The target is a bacterial YdhG-like domain-containing protein.

Target sequence: MATTDKATKEQQAVVDKIDSMPEPYRSIGRRLHEAILSAGPKLKPRLWYGMPGYATGRSTPVIVFFRLDDELMTFGLTEKAQVQRDPAATDALLPCAWYLNEFDEATAVRVGEIVRSAFGE

Starting antibody Fv, numbered sequentially along each chain: VH: QVQLVQSGAEVKKPGSSVKVSCKASGYTFTSADIEWVRQAPGQGLEWMGIILVTYGETDYNQRFKGRVTITADESTSTAYMELSSLRSEDTAVYYCARLDGMETYVTDLWGQGTLVTVSS VL: DIVMTQTPLSLSVTPGQPASISCRSSQSDPYIQLLATYHWYLQKPGQSPQLLIYEIYKRFSGVPDRFSGSGSGTDFTLKISRVEAEDVGVYYCMQRYLGSATFGQGTKLEIK

Co-folded model of the target and the binder:
Amino acid sequence: MATTDKATKEQQAVVDKIDSMPEPYRSIGRRLHEAILSAGPKLKPRLWYGMPGYATGRSTPVIVFFRLDDELMTFGLTEKAQVQRDPAATDALLPCAWYLNEFDEATAVRVGEIVRSAFGE
Amino acid sequence: QVQLVQSGAEVKKPGSSVKVSCKASGYTFTSADIEWVRQAPGQGLEWMGIILVTYGETDYNQRFKGRVTITADESTSTAYMELSSLRSEDTAVYYCARLDGMETYVTDLWGQGTLVTVSS
Amino acid sequence: DIVMTQTPLSLSVTPGQPASISCRSSQSDPYIQLLATYHWYLQKPGQSPQLLIYEIYKRFSGVPDRFSGSGSGTDFTLKISRVEAEDVGVYYCMQRYLGSATFGQGTKLEIK
């Protein structure tokens, strides 16, 4: 009961944060939240420095997050994520954050791939 | 009505510890985080650390690492800052402050401050 | 370690005249986590600090429109278009990165 109540409050806080965003970012945030949770069946949402954050448990590090700054939404990975280099890349860059201003089906697919990889899939 | 009320002034001897309380009211305690900032007499503001109230994760200014402990008690809506191994340089006003942003993560509410005097 | 540098450290202004305070962050090259945010606080004599401007240019609730903020990169400015007696106090810029915060040294504003 108590542990379940805490996890429910943490999830609700993330939902409330997303619901506080103006449109279209509220809708984008809801879709992003859903895509992240769909990619990792045991992921637990919580607020992480005021941002929607996602981890494998309530006491494990946040791996994935997003935030809205004015009209710029950032989806990102923390230093605890497993970041994989594109096998076709010819440079030394490791991707860990993306800006987005809309959320289509291609974006949902890519978010799912990023999240699964970040948690060591 | 939304406020942070801190415990009263304290006089401490060097080498001892102080624990300052910060009671929140008028908002949902777990909807925001709490940070601590101090101000020595005639000096500027110095950030000490923060607690993520929901699950107790803390982050501290390295200048205080090992001496400062920040905690929160959801059942009483109260945050605490404990500073150990006090020195005369720790004489300051200690503030708690809330990070609760509707659109962003900003410090929008401050406690009244707690004077801690460290003297031999 | 981040240093926030304010100029000037002290400012004396005739009522009705403008004032300008600059702030520079020593943040040299945050990697793609440019999540740092920049804010301005006022501490009036004998009071706790209060938020004036958040996220560079946004006025907090109840802050008069004579206060404005601007800046980009690591350089930020607070302007008061017409200084009033109630504006006396110490102004601090602050950088927040995740939970961590760093204040500038403060700029004391006085009325001539």

All structures and binding outcomes here are computed, and none has been measured.

## Candidate 1

What does heavy p.Thr54Ser/p.Gly101Gln do to the starting design?

Result: It is predicted to stabilize the complex and becomes the working design. In CDR-H3, Gln101 keeps glycine's backbone hydrogen bond to target Lys17, while also resting against target Leu47 and bonding to the Gly50 backbone. Heavy position 54 in CDR-H2 only grazes the target before and after. Glutamine's reach and polar tip probably help, though neither mutation is tested alone.

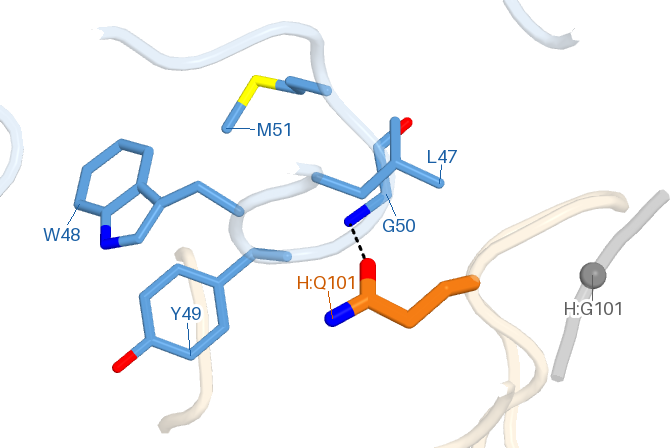
Heavy p.Gly101Gln near target Leu47 and Gly50, with the old binder overlaid on the new pose (old side chain gray, new orange, target blue). Dashes in these pictures mark polar contacts in a single prediction; the discussion ignores those that don't recur across predictions.

## Candidate 2

How does heavy p.Met102Lys/p.Tyr105His, within CDR-H3, fare?

Result: It is a far poorer predicted binder and is dropped. Heavy Met102 lies against target Ala13 and Asp16, and heavy Tyr105 against target Tyr49 and Gly50. A charged lysine and a smaller, more polar ring may disrupt that packing, but the candidate cannot be placed reliably on the target.

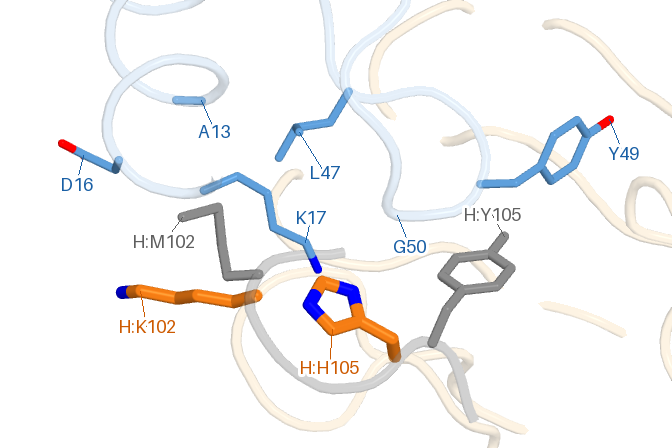
Heavy p.Met102Lys/p.Tyr105His overlaid on the earlier pose, near target Ala13, Asp16, Tyr49 and Gly50.

## Candidate 3

What follows from heavy p.Glu57Trp/light p.Leu98Tyr?

Result: A large predicted loss leaves the working design unchanged. Light Leu98 in CDR-L3 nestles against target Trp48 and Tyr49, which heavy Glu57 only brushes. Two bulky rings might crowd this aromatic patch, although the new binding geometry is too uncertain to tell.

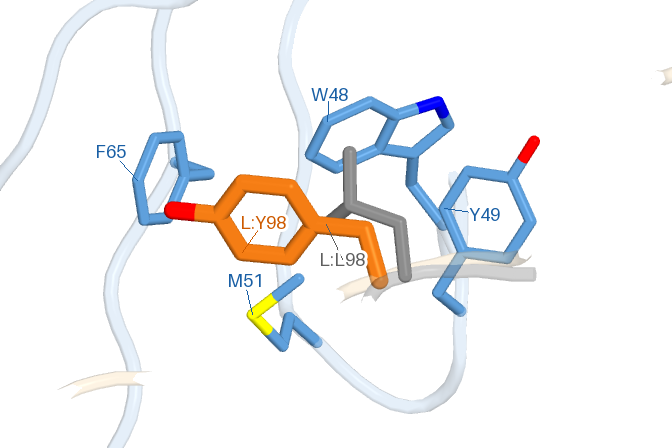
Light p.Leu98Tyr overlaid on the earlier pose, near target Trp48 and Tyr49.

## Candidate 4

What is the effect of heavy p.Thr107Ala/light p.Ala36Ser?

Result: The predicted effect is positive, and both mutations are carried forward. Heavy position 107 has no lasting target contact in either form, and light position 36 stays at the fringe of target Arg67. Nearby, light Leu35 trades its contacts with target Arg67 for packing against Met51. These contacts do not clearly explain the gain.

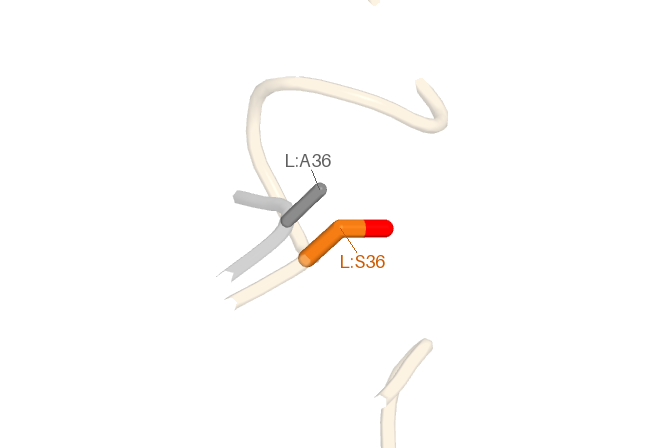
Light p.Ala36Ser, with no target residue near enough to draw.

## Candidate 5

How does light p.Tyr31Phe/p.Leu35Val, in CDR-L1, compare?

Result: The modelled interaction gets weaker, so neither is kept. Lacking a hydroxyl, light Phe31 loses the hydrogen bond to the target Leu77 backbone, and its packing shifts from target Cys96 to Phe65. The shorter light Val35 still reaches target Phe65 but no longer Met51. Either loss could matter.

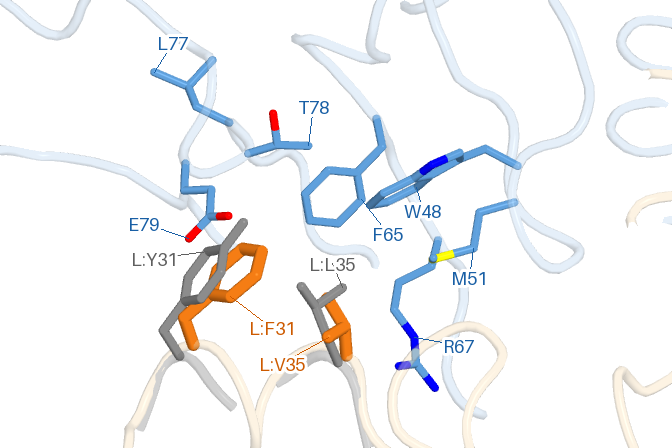
Light p.Tyr31Phe/p.Leu35Val with target Met51, Phe65 and Leu77.

## Candidate 6

What happens with heavy p.Ser54Gln/light p.Gly99Ile?

Result: The pair is predicted to destabilize the complex greatly and is set aside. In the working design, heavy Ser54 makes a backbone hydrogen bond with target Lys6, and light Gly99 skims target Tyr49. Larger side chains may not fit, or CDR-L3 may need glycine's flexibility, but no dependable structure emerges to settle this.

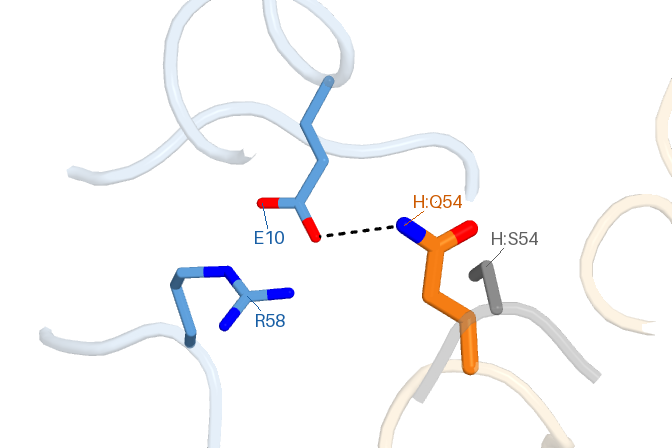
Heavy p.Ser54Gln beside target Glu10 and Arg58.

## Candidate 7

Where does light p.Thr37Gln/p.Ser100Pro lead?

Result: The predicted effect is strongly negative, and the working design stands. Light Thr37 scarcely meets target Arg67, and light Ser100 has no persistent target contact. Proline could distort CDR-L3 by restricting its backbone, but with the candidate's placement unresolved, contacts offer no explanation.

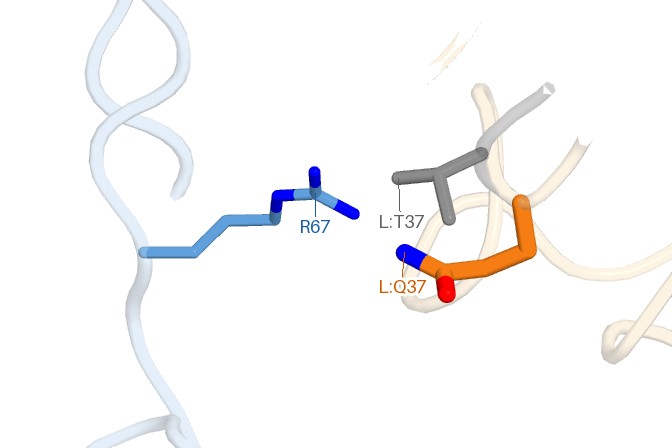
Light p.Thr37Gln next to target Arg67.

## Candidate 8

What comes of heavy p.Leu52Tyr/light p.Tyr31Gln?

Result: This much poorer predicted binder is discarded. Heavy position 52 leans on target Tyr49 with either side chain. Light Gln31, however, loses the bond to the target Leu77 backbone and most contact with Cys96, while light Leu35 leaves target Met51. Removing the light-chain tyrosine looks like the likelier cause.

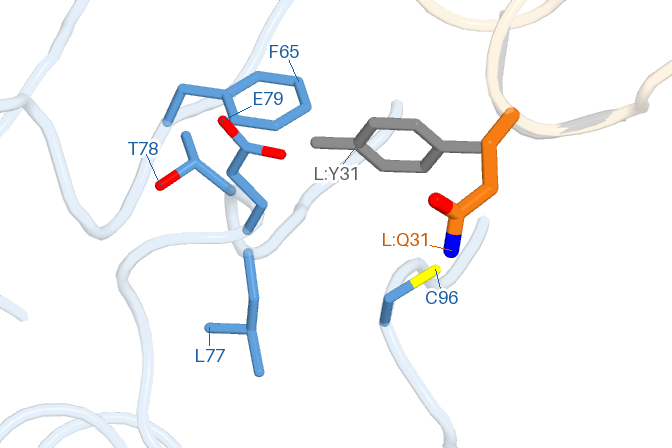
Light p.Tyr31Gln near target Leu77 and Cys96.

## Candidate 9

How does the complex respond to heavy p.Tyr105Asp/light p.Tyr57Leu?

Result: The modelled interaction gets far weaker, and both mutations are dropped. Aspartate puts a small charged group where heavy Tyr105 covers target Tyr49 and Gly50. In CDR-L2, leucine's side chain cannot reproduce the hydrogen bond from light Tyr57 to target Asp70. Both explanations are tentative because the bound arrangement is uncertain.

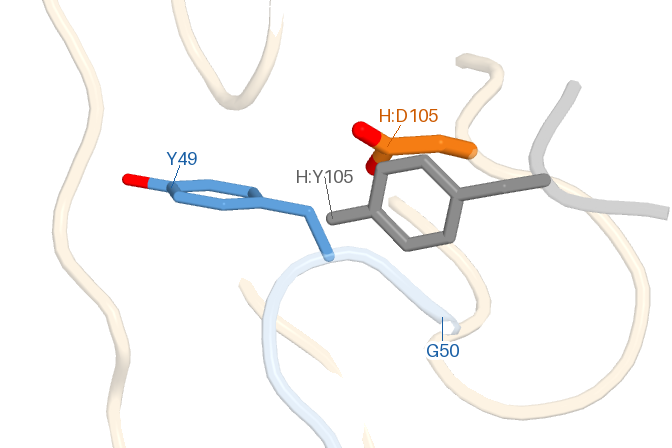
Heavy p.Tyr105Asp beside target Tyr49 and Gly50.

## Candidate 10

What about heavy p.Tyr105Phe/light p.Ser36Val?

Result: The predicted loss is large, so neither is adopted. Heavy Phe105 holds on to target Tyr49 but not Gly50, and heavy Gln101 and Met102 lose contacts with target Lys17. Light Val36 gains a backbone hydrogen bond to target Arg67. The tyrosine hydroxyl may help seat CDR-H3, though the valine could also be responsible.

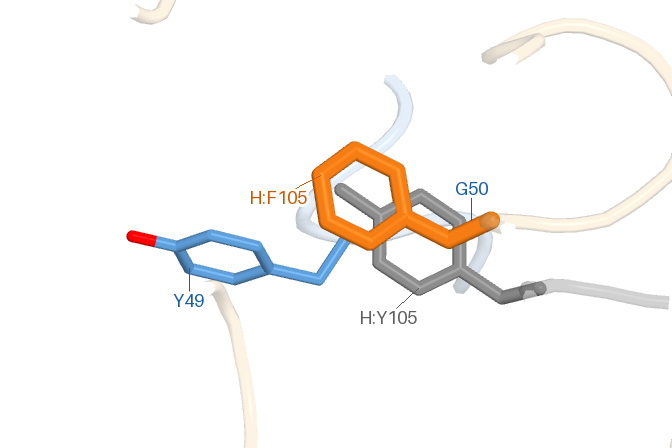
Heavy p.Tyr105Phe with target Tyr49 and Gly50.

## Candidate 11

What does light p.Leu35Trp/p.Thr37Tyr change?

Result: It gives a better predicted binder, which becomes the working design. Light Trp35 gives up target Met51 but spreads across Phe65, Arg67, Thr74 and Gly76. Where threonine hardly reaches target Arg67, light Tyr37 lies against it and target Asp69, hydrogen-bonding to the latter. Broad aromatic side chains seem to suit these target strands, although their separate contributions are unknown.

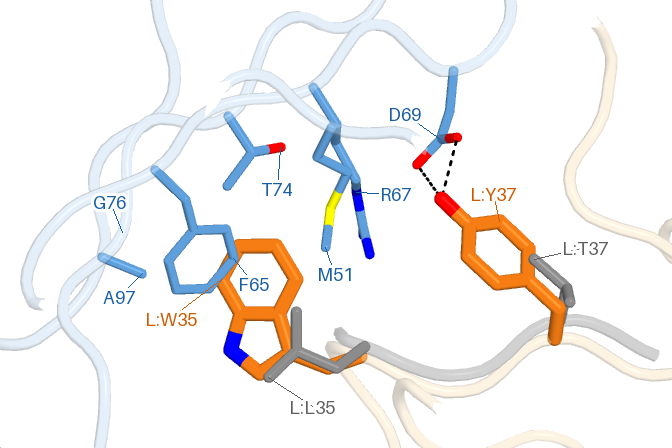
Light p.Leu35Trp/p.Thr37Tyr with target Phe65, Arg67, Asp69, Thr74 and Gly76.

## Candidate 12

How does heavy p.Gln101Trp/light p.Trp35Tyr perform?

Result: It is predicted to destabilize the complex markedly and is not kept. Heavy Trp101 reaches target Ala13 but loses the bond to the Gly50 backbone, and heavy Met102 and Glu103 lose backbone bonds to target Lys17. Light Tyr35 bonds to the target Leu77 backbone but retains packing only with Phe65. Both sites plausibly contribute.

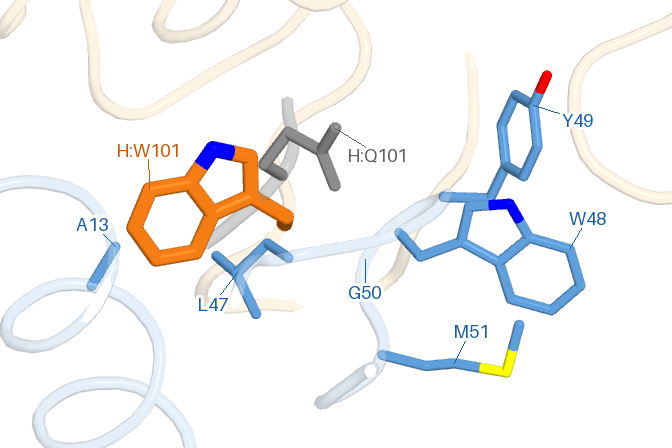
Heavy p.Gln101Trp near target Ala13, Leu47 and Gly50.

## Candidate 13

What do the aromatic swaps heavy p.Tyr55Phe/light p.Tyr31Trp bring?

Result: They bring a predicted loss, and both tyrosines stay. The new rings preserve packing, heavy Phe55 with target Glu10 and Arg46, and light Trp31 with target Cys96. Each lacks the hydroxyl and loses a hydrogen bond to the target backbone, at Leu47 and Leu77 respectively, which may explain the outcome.

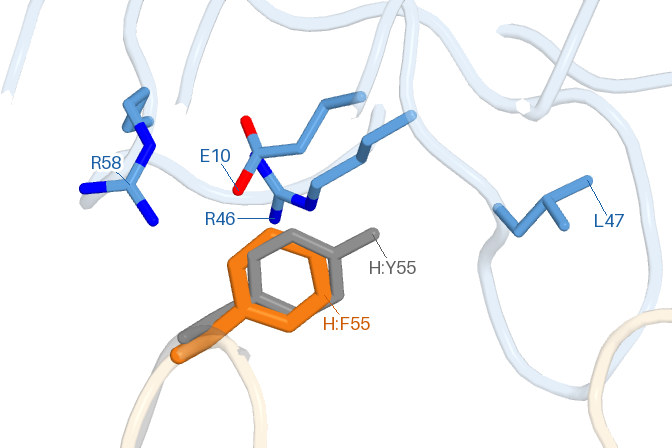
Heavy p.Tyr55Phe among target Glu10, Arg46 and Leu47.

## Candidate 14

How does heavy p.Tyr55Thr/light p.Tyr57Phe turn out?

Result: Predicted binding is about the same, and the working design is retained. Heavy Thr55 still meets target Glu10 and Arg46 but loses the Leu47 bond, while light Phe57 loses the bond to target Asp70. New contacts from heavy Leu52 and Glu57 to target Trp48 may compensate. The Leu47 bond thus appears dispensable, pointing to light Trp31 as the costlier mutation in candidate 13.

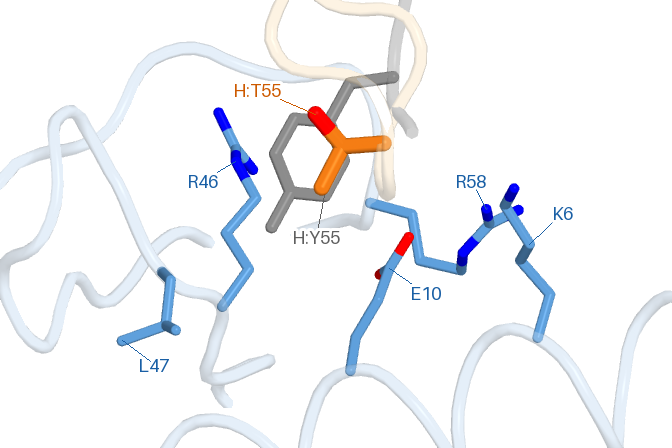
Heavy p.Tyr55Thr near target Glu10, Arg46 and Leu47.

## Candidate 15

What is the outcome of heavy p.Met102Val/light p.Trp35Ile?

Result: The modelled interaction becomes much weaker, and the pair is dropped. Heavy Val102 keeps the backbone bond to target Lys17 but loses methionine's packing against target Asp16, Lys17 and Leu47. Light Ile35 no longer covers target Thr74 and Gly76. These compact, branched side chains probably lack the necessary reach.

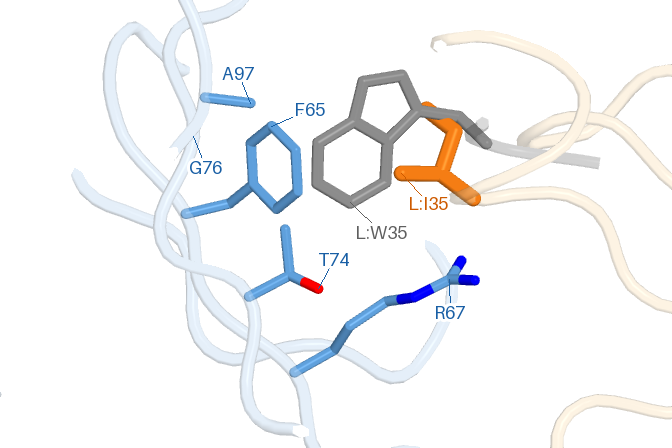
Light p.Trp35Ile with target Phe65, Arg67, Thr74 and Gly76.

## Candidate 16

What effect does heavy p.Leu52Ile/light p.Leu98Gly have?

Result: Its predicted effect is sharply negative, so it is not adopted. Heavy Ile52 maintains contact with target Tyr49, but light Gly98 has no side chain to cover target Trp48 and Tyr49. Heavy Met102 and Tyr105 also slip off target Leu47 and Gly50. Lost hydrophobic packing is the likely cost.

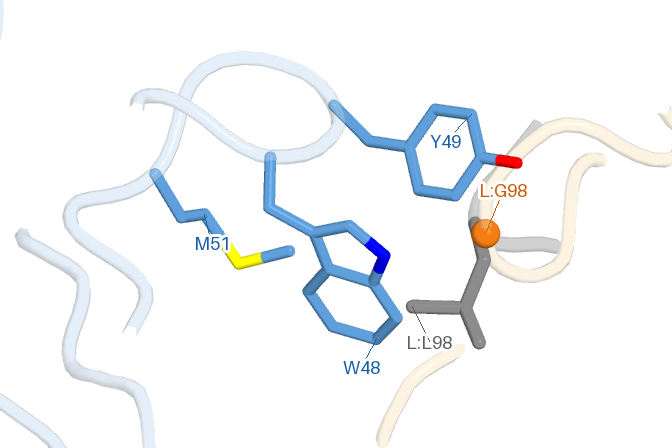
Light p.Leu98Gly beside target Trp48, Tyr49 and Met51.

## What does this target want?

The best design is candidate 11, a far better predicted binder than the start. It carries heavy p.Thr54Ser/p.Gly101Gln/p.Thr107Ala and light p.Leu35Trp/p.Ala36Ser/p.Thr37Tyr.

Final sequence: VH: QVQLVQSGAEVKKPGSSVKVSCKASGYTFTSADIEWVRQAPGQGLEWMGIILVSYGETDYNQRFKGRVTITADESTSTAYMELSSLRSEDTAVYYCARLDQMETYVADLWGQGTLVTVSS VL: DIVMTQTPLSLSVTPGQPASISCRSSQSDPYIQLWSYYHWYLQKPGQSPQLLIYEIYKRFSGVPDRFSGSGSGTDFTLKISRVEAEDVGVYYCMQRYLGSATFGQGTKLEIK

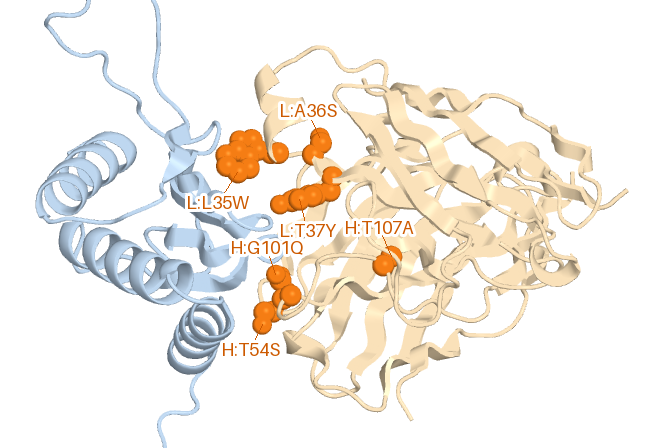
The final complex, with the target pale blue, the binder pale orange and side chains that differ from the start as orange spheres.

Because mutations come in pairs, preferences at single positions are inferences. In the light chain, the predictions favor large aromatics, Trp35 and Tyr37, over the target strands around Phe65 and Arg67. They also favor light Tyr31, whose hydroxyl can reach the target Leu77 backbone, and hydrophobic light Leu98 against target Trp48 and Tyr49.

In the heavy chain, they favor polar Gln101 bonding to target Gly50, long and flexible Met102 along target Asp16, Lys17 and Leu47, and Tyr105 over target Tyr49 and Gly50. Heavy position 55 and light position 57 appear more tolerant.

The predictions argue against shrinking light Trp35 or Leu98, replacing light Tyr31 or heavy Tyr105, shortening or charging heavy Met102, and placing bulky rings at heavy position 101 or light position 98.